# Designing a minibinder for RNase P component 2

The target is RNase P component 2, from Archaea.

Target sequence: MASKIKKLRLRPSARDRRRYFLVRARNEDVEKAILNYVGILGFARSAYMKVNLDAGDFKLEIGNGYIIGSCLVGSLDEVRAGLALVGIRVERVSGTLRGLKEKK

Starting binder sequence: PSEVDELYADVRRFEETSDELTETQKLIFREGLEGLAAIPNYAEAFADFLENPDDYDPGSAEYRARVAFKYAAILYIEWEDNQ

Modelled complex:
């Protein structure tokens, strides 16, 4: 099996939808809140990642102290719940980065 | 070496050398790398998990290692794609 085909098979993000969301928090605090709520297994299943705003074709301006997080759609409710337990409110959710951009 | 063995080596190297992993991500990488390596014939075991995830007991250590390594592999592949 060629490496190119293996890499395509190991790209589950092509088959899994993500949700992007704005939070006013440091990424370290977001990750700890999620980890504390869902554990290592739940965190891994969520595929939580902070969006790197300096990468890709679109640049999104967000307010001071904000980050964009992302996770698989099936885990969004758990992620929001874990954040809520520590007072971190999810302010916008979109299936695309462009959908978050409309807030300017 | 198998394609999984190559991926494992790449993920391990990424974990060992990267300045970009958060503390939480490092925990997941360690869980996946150490847990998967403990499985006999781990390359075949991981490939089977990718094809048949529902055959695995979600409460088992073997499931946990496979999920953690899958996450690590996804993050490594997405990092690689953005270089």
């Amino acid at each position: 099996m060629a490496s190119k085909i293996k890499k395509l098979r190991l790209r589950p993000s092509a088959r899994d939808r993500r949700r992007y969301f704005l939070v006013r928090a440091r990424n370290e605090d977001v990750e700890k809140a999620i980890l504390n709520y869902v554990g290592i297994l739940g965190f891994a299943r969520s595929a939580y990642m902070k969006v790197n705003l300096d990468a890709g074709d679109f640049k999104l301006e967000i307010g001071n102290g904000y980050i964009i997080g992302s996770c698989l759609v099936g885990s969004l409710d758990e992620v929001r719940a874990g954040l809520a337990l520590v007072g971190i409110r999810v302010e916008r959710v979109s299936g695309t980065l462009r959908g978050l951009k409309e807030k300017k | 070496p198998s394609e999984v063995d190559e991926l494992y080596a790449d993920v391990r190297r990424f974990e060992e050398t990267s300045d970009e992993l958060t503390e939480t991500q490092k925990l997941i990488f360690r869980e996946g790398l150490e847990g998967l390596a403990a499985i006999p014939n781990y390359a075949e075991a991981f490939a089977d998990f990718l094809e048949n995830p529902d055959d695995y007991d979600p409460g088992s250590a073997e499931y946990r290692a496979r999920v953690a390594f899958k996450y690590a592999a996804i993050l490594y592949i997405e990092w690689e794609d953005n270089q």

All structures and effects on binding described here come from computation, not from experiment.

## Helix 4 and its neighbours

Candidate 1. What is the effect of tryptophan in place of Tyr71, in the binder's helix 4?

Prediction: The modelled interaction gets weaker. Tyr71 rests against target Phe43, Ala44 and Ala47 and hydrogen-bonds to the backbone of target Tyr48. With tryptophan, the binder cannot be placed reliably. The larger ring, which lacks a hydroxyl, may fit this site poorly. The starting design is kept.

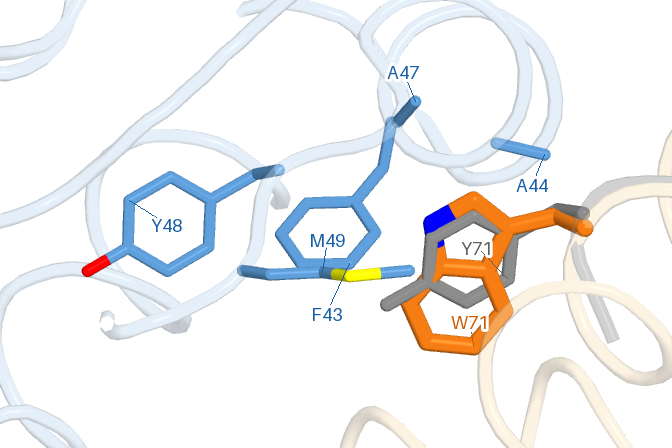
Tryptophan (orange) in place of binder Tyr71 (gray), with target Phe43, Ala44, Ala47 and Tyr48 in blue. Here and below, any dashes link polar atoms that lie close in one sampled model; the text counts only contacts that most of the models share.

Candidate 2. How does the binder fare with valine in place of Ile28 in helix 2 and tyrosine in place of Ile77 in helix 4?

Prediction: It is predicted to bind better and becomes the best design so far. Val28 keeps target Ile40 and Phe43 and adds Ala44, while Tyr77 keeps target Leu10 but leaves Arg11. Other contacts disappear, including a salt bridge from binder Glu80 to target Lys7. The contacts do not clearly explain the gain, and neither mutation can be credited alone.

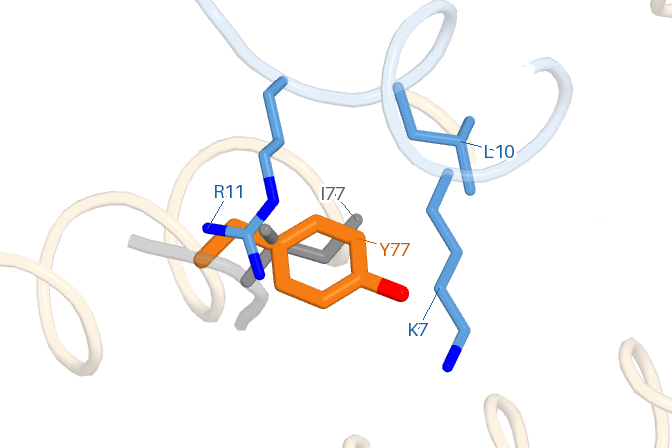
Tyrosine in place of binder Ile77, with target Lys7, Leu10 and Arg11.

Candidate 3. What happens with lysine in place of Thr22 in a binder loop, plus glutamate in place of Arg64 and isoleucine in place of Tyr71 in helix 4?

Prediction: Predicted affinity falls sharply, and all three are dropped. In the best design so far, Thr22 hydrogen-bonds to target Glu31, Arg64 touches target Leu41, and Tyr71 lies against target Ala44, Arg45 and Leu72. The new complex is too uncertain to interpret. Losing the tyrosine is a plausible cause, given candidate 1, but the other mutations may contribute.

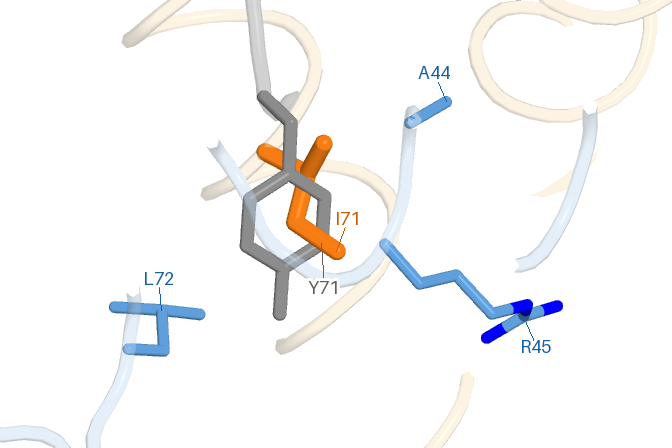
Isoleucine in place of binder Tyr71, with target Ala44, Arg45 and Leu72.

## The target loop around Leu10 and Arg11

Candidate 4. What does glutamate in place of Lys70, in binder helix 4, do?

Prediction: The mutation is predicted to be helpful and is carried forward. Lys70 only grazes target Leu10. Glu70 sits against that leucine, hydrogen-bonds to the backbone of target Arg11 and forms a salt bridge with its side chain. A hydrogen-bond acceptor probably suits this basic loop better than another positive charge does.

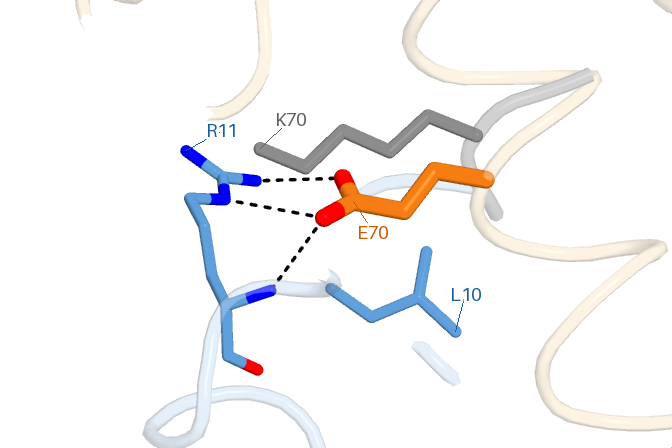
Glutamate in place of binder Lys70, with target Leu10 and Arg11.

Candidate 5. What follows from leucine in place of Glu70 and glutamate in place of Tyr77, both in binder helix 4?

Prediction: The predicted effect is negative, so Glu70 and Tyr77 stay. Leu70 still touches target Leu10, but its nonpolar side chain makes neither the hydrogen bond nor the salt bridge with target Arg11. Glu77 trades contact with Leu10 for a salt bridge to target Arg15, which apparently does not make up for the combined losses.

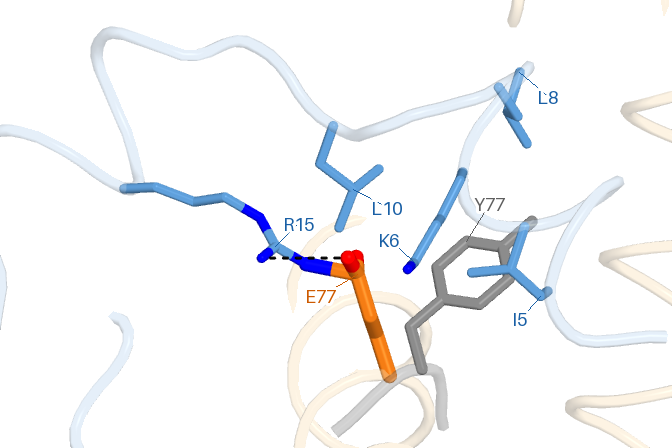
Glutamate in place of binder Tyr77, with target Leu8, Leu10 and Arg15.

## Helices 3 and 4

Candidate 6. How does the binder respond to tyrosine in place of Phe46 and leucine in place of Ala47 in helix 3, with glycine in place of Ala73 in helix 4?

Prediction: Predicted affinity hardly moves, and the set is not adopted. Position 46 has no lasting target contact with either ring. Gly73 loses alanine's contact with target Leu10, while binder Leu47 brushes that residue and binder Val4 and Leu7 settle against it. These small changes may offset one another.

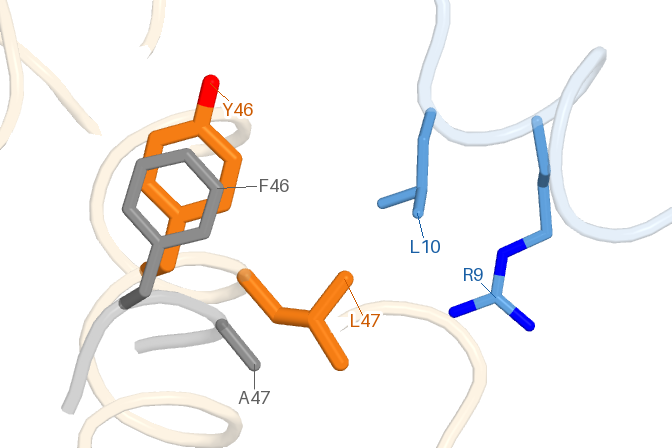
Leucine in place of binder Ala47 and tyrosine in place of Phe46, with target Arg9 and Leu10.

Candidate 7. What about isoleucine in place of Leu50 and histidine in place of Glu51, in binder helix 3?

Prediction: The pair is predicted to be harmless but brings no gain, so the best design so far stands. Although the binder shifts, Ile50 meets target Leu10 as leucine does, consistent with their similar size and hydrophobicity. Neither residue at position 51 engages the target consistently.

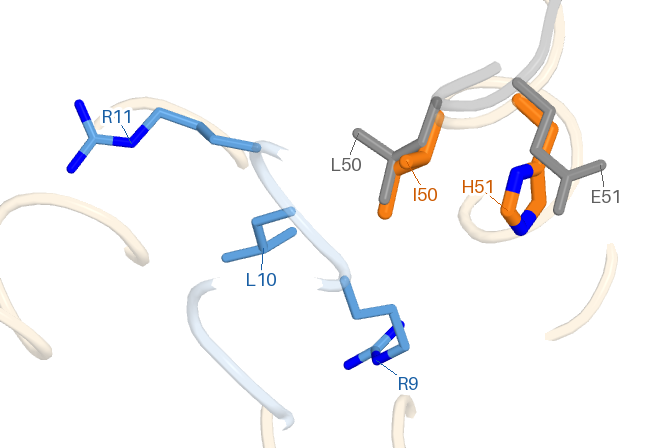
Isoleucine in place of binder Leu50 and histidine in place of Glu51, with target Arg9, Leu10 and Arg11.

Candidate 8. What results from tyrosine in place of Leu50 in binder helix 3, with glutamine in place of Tyr63 and leucine in place of Tyr71 in helix 4?

Prediction: The modelled interaction gets much weaker, and none is kept. The binder sits differently, with Tyr50 against target Arg9 instead of Leu10, and Gln63 off target Leu41. Leu71 touches target Leu41, Ala44 and Arg45, but gives up Phe43, Ala47 and the hydrogen bond to Tyr48. This again suggests that Tyr71 matters, without isolating its share.

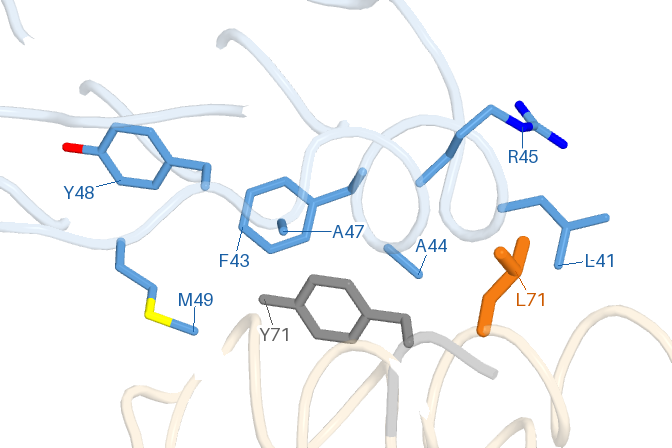
Leucine in place of binder Tyr71, with target Leu41, Phe43, Ala44, Arg45 and Tyr48.

## Around the target's N-terminal loop and Met49

Candidate 9. What is the effect of glutamine in place of both Glu3 in binder helix 1 and Glu70 in helix 4?

Prediction: The predicted effect is about neutral, and both glutamates remain. Glu3 only skims target Lys6, whereas Gln3 rests on target Leu8. Gln70 loses the salt bridge but touches target Arg11 and hydrogen-bonds to the backbone of Leu10. A backbone hydrogen bond may therefore matter more than charge at position 70, although Gln3 could be compensating.

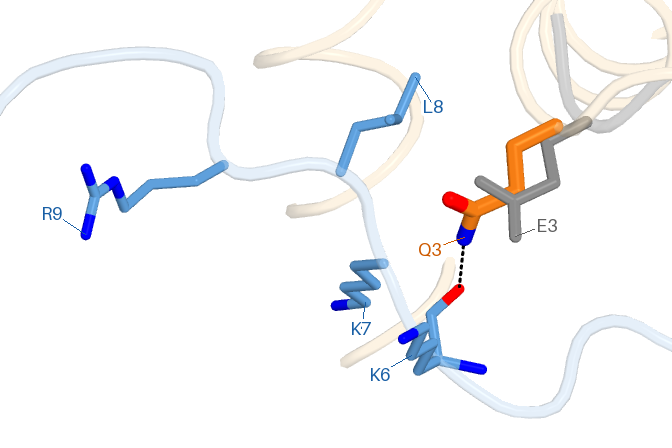
Glutamine in place of binder Glu3, with target Lys6, Lys7, Leu8 and Arg9.

Candidate 10. How does the binder do with serine in place of both Glu23 in helix 2 and Ala47 in helix 3, and valine in place of Ile74 in helix 4?

Prediction: It is predicted to bind about as well, and the mutations are set aside. Positions 23 and 47 lack persistent target contacts before and after. Val74, one carbon smaller than isoleucine, still reaches target Leu10 and Met49, which probably explains why little changes.

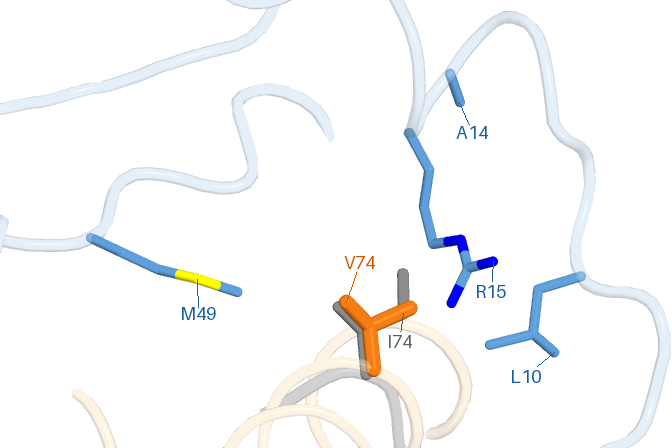
Valine in place of binder Ile74, with target Leu10, Ala14, Arg15 and Met49.

Candidate 11. What does proline in place of Glu78, in binder helix 4, do?

Prediction: It is predicted to be very harmful, so Glu78 stays. Both residues make only marginal contact with target Met49, but with proline the binder moves: its Ile74 loses target Met49 and its Tyr77 loses target Leu10. Proline lacks the backbone hydrogen that helical bonding needs, so it probably distorts the helix carrying these contacts.

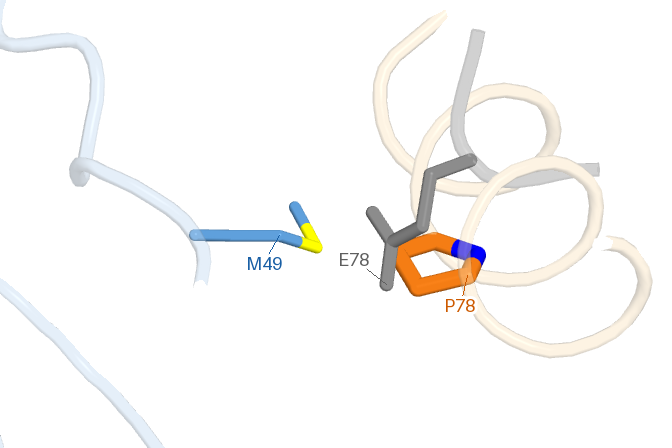
Proline in place of binder Glu78, with target Met49.

Candidate 12. What happens with leucine in place of Tyr63, methionine in place of Ile74 and leucine in place of Glu80, all in binder helix 4?

Prediction: Predicted affinity rises, making this the best design so far. Leu63 preserves the contact with target Leu41, and Leu80, unlike the glutamate, just reaches target Ile5. Met74 leaves target Leu10, keeps Met49 and adds Pro12, Ser13 and Ala47. Binder Glu70 also draws against target Arg11 and Pro12, and binder Glu78 against target Ala14. Methionine's long, flexible chain may fill the space between the two target loops better, but it is not tested alone.

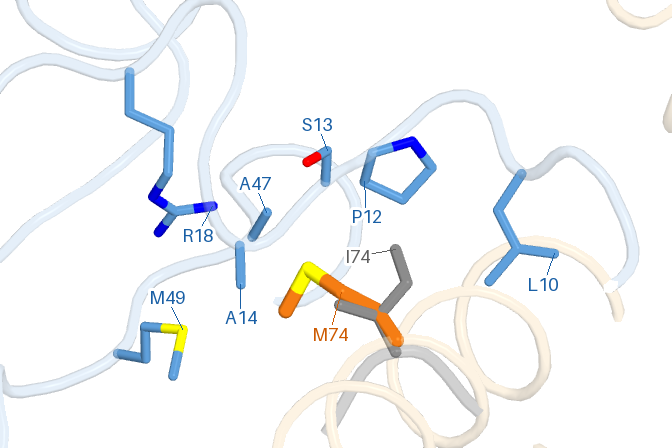
Methionine in place of binder Ile74, with target Leu10, Pro12, Ser13, Ala47 and Met49.

## Along helix 4

Candidate 13. What comes of tryptophan in place of Phe49 in binder helix 3, with tyrosine in place of Val67 and methionine in place of Tyr77 in helix 4?

Prediction: The modelled interaction is about as strong, and the set is not retained. Either ring at position 49 only grazes target Arg11. Tyr67 keeps target Leu41 and Arg45, loses Ala44 and adds a hydrogen bond to Arg11. Met77 holds target Leu10 but lacks the Lys7 contact and Leu8 backbone hydrogen bond that Tyr77 now makes. Gains and losses may cancel.

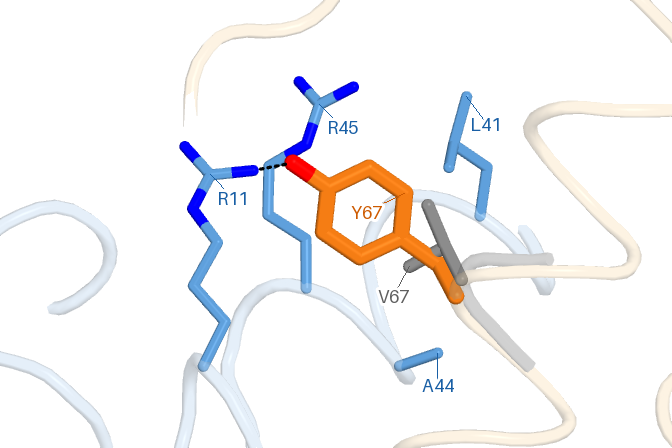
Tyrosine in place of binder Val67, with target Arg11, Leu41, Ala44 and Arg45.

Candidate 14. What is the effect of isoleucine in place of Asn82, at the end of binder helix 4?

Prediction: Predicted affinity is essentially unchanged, and Asn82 stays. Neither side chain holds a contact with the target, so the added hydrophobic surface presumably goes unused. Binder Glu78 loses target Ala14 at no evident cost.

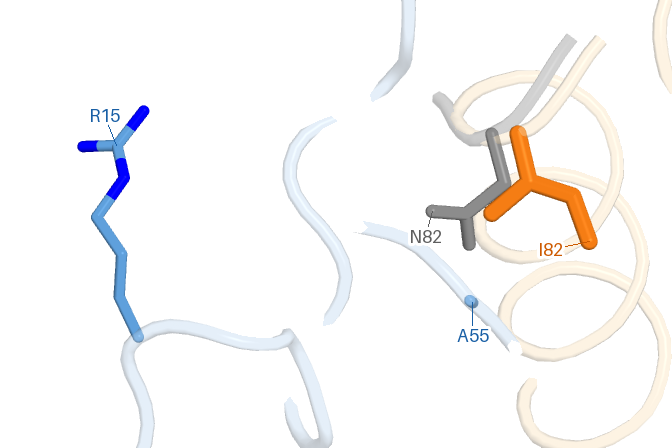
Isoleucine in place of binder Asn82, with target Arg15 and Ala55.

Candidate 15. How does aspartate in place of Glu70, in binder helix 4, compare?

Prediction: It is predicted to be harmless, with no advantage, so Glu70 is kept. The shorter side chain loses target Pro12 and the Arg11 salt bridge, yet still touches Leu10 and Arg11 and bonds to the Arg11 backbone. Together with candidate 9, this suggests that the salt bridge is dispensable while a backbone hydrogen bond remains.

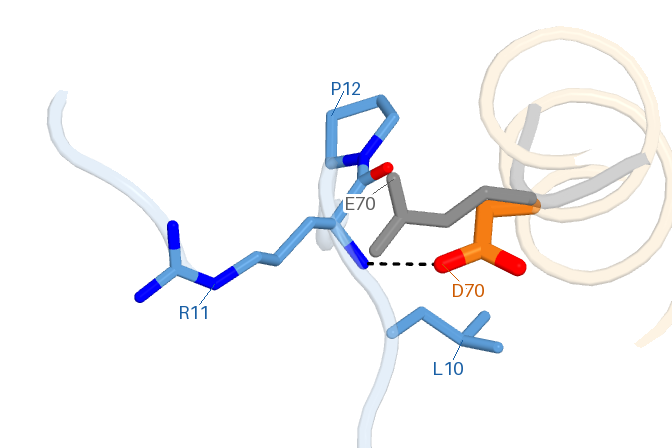
Aspartate in place of binder Glu70, with target Leu10, Arg11 and Pro12.

## Helices 2 and 4

Candidate 16. What follows from tyrosine in place of Gln25 in binder helix 2, with arginine in place of Leu75 and phenylalanine in place of Glu78 in helix 4?

Prediction: This candidate is predicted to bind far worse and is discarded. Where Gln25 only brushes target Glu31, Tyr25 meets Glu31 and Phe43 and bonds to the Tyr48 backbone. Arg75 and Phe78 both keep target Met49, with Phe78 exchanging Ala14 for Arg18. However, binder Glu70 loses target Pro12 and its backbone hydrogen bond to Arg11, and binder Arg64 loses target Ile40. Those losses, or a charge placed against nonpolar Met49, may outweigh the new contacts.

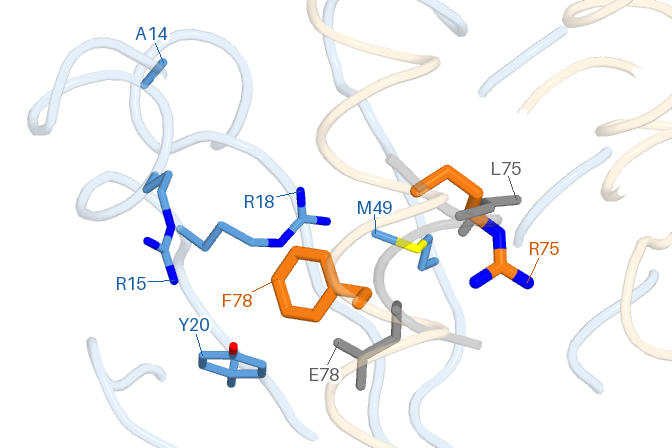
Phenylalanine in place of binder Glu78 and arginine in place of Leu75, with target Ala14, Arg18 and Met49.

Candidate 17. What happens with valine in place of Thr24 in binder helix 2, plus glutamine in place of Tyr77 and arginine in place of Leu80 in helix 4?

Prediction: Predicted affinity stays about level, and the best design so far is unchanged. Val24, shaped like threonine, keeps target Glu31, Leu35 and Phe43 and adds Lys32. Gln77 loses target Lys7 and the backbone hydrogen bond, only skimming Leu8 and Leu10, while Arg80 loses a faint contact with target Ile5. Either the valine compensates or the contacts of Tyr77 contribute modestly.

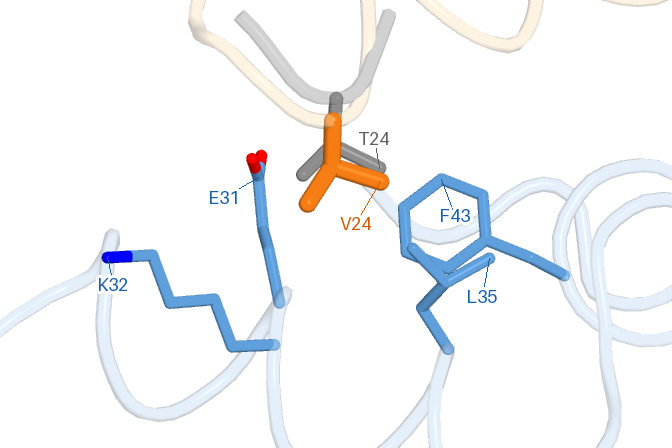
Valine in place of binder Thr24, with target Glu31, Lys32, Leu35 and Phe43.

## The whole interface

The best design overall is candidate 12: PSEVDELYADVRRFEETSDELTETQKLVFREGLEGLAAIPNYAEAFADFLENPDDYDPGSAELRARVAFEYAAMLYYEWLDNQ

It carries Val28, Leu63, Glu70, Met74, Tyr77 and Leu80, and is predicted to bind far better than the starting design.

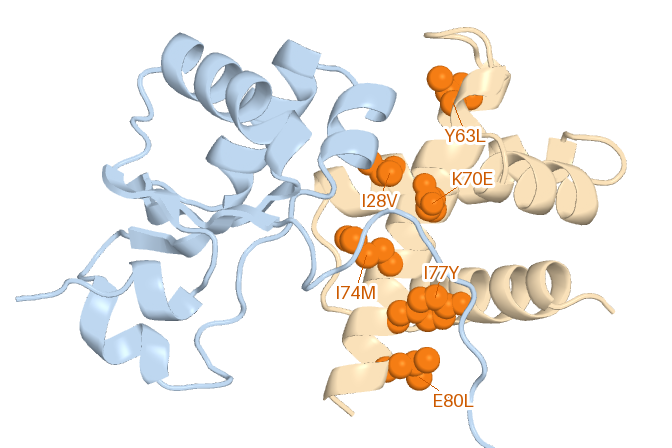
The final complex, with the target pale blue, the binder pale orange and the side chains that differ from the start as orange spheres.

The predictions favor an interface carried by binder helix 4. At position 71 they favor tyrosine, with its ring against target Phe43, Ala44 and Ala47 and a hydrogen bond to the Tyr48 backbone. At position 70 they favor a polar side chain that bonds to the target backbone at Leu10 or Arg11: glutamate, aspartate or possibly glutamine.

Hydrophobic side chains suit the surrounding binder positions: 50 and 73 against target Leu10, 63 and 67 against Leu41, and 74 and 75 against Met49, with methionine at 74 also reaching Pro12. Tyrosine fits position 77 but appears replaceable. On binder helix 2, compact branched residues at 24 and 28 cover target Phe43.

The predictions argue against replacing binder Tyr71, having lysine at position 70 or otherwise losing its backbone hydrogen bond, and putting proline into helix 4 at position 78. They also disfavor combining bulky aromatics at 25 and 78 with arginine at 75, despite the contacts this adds.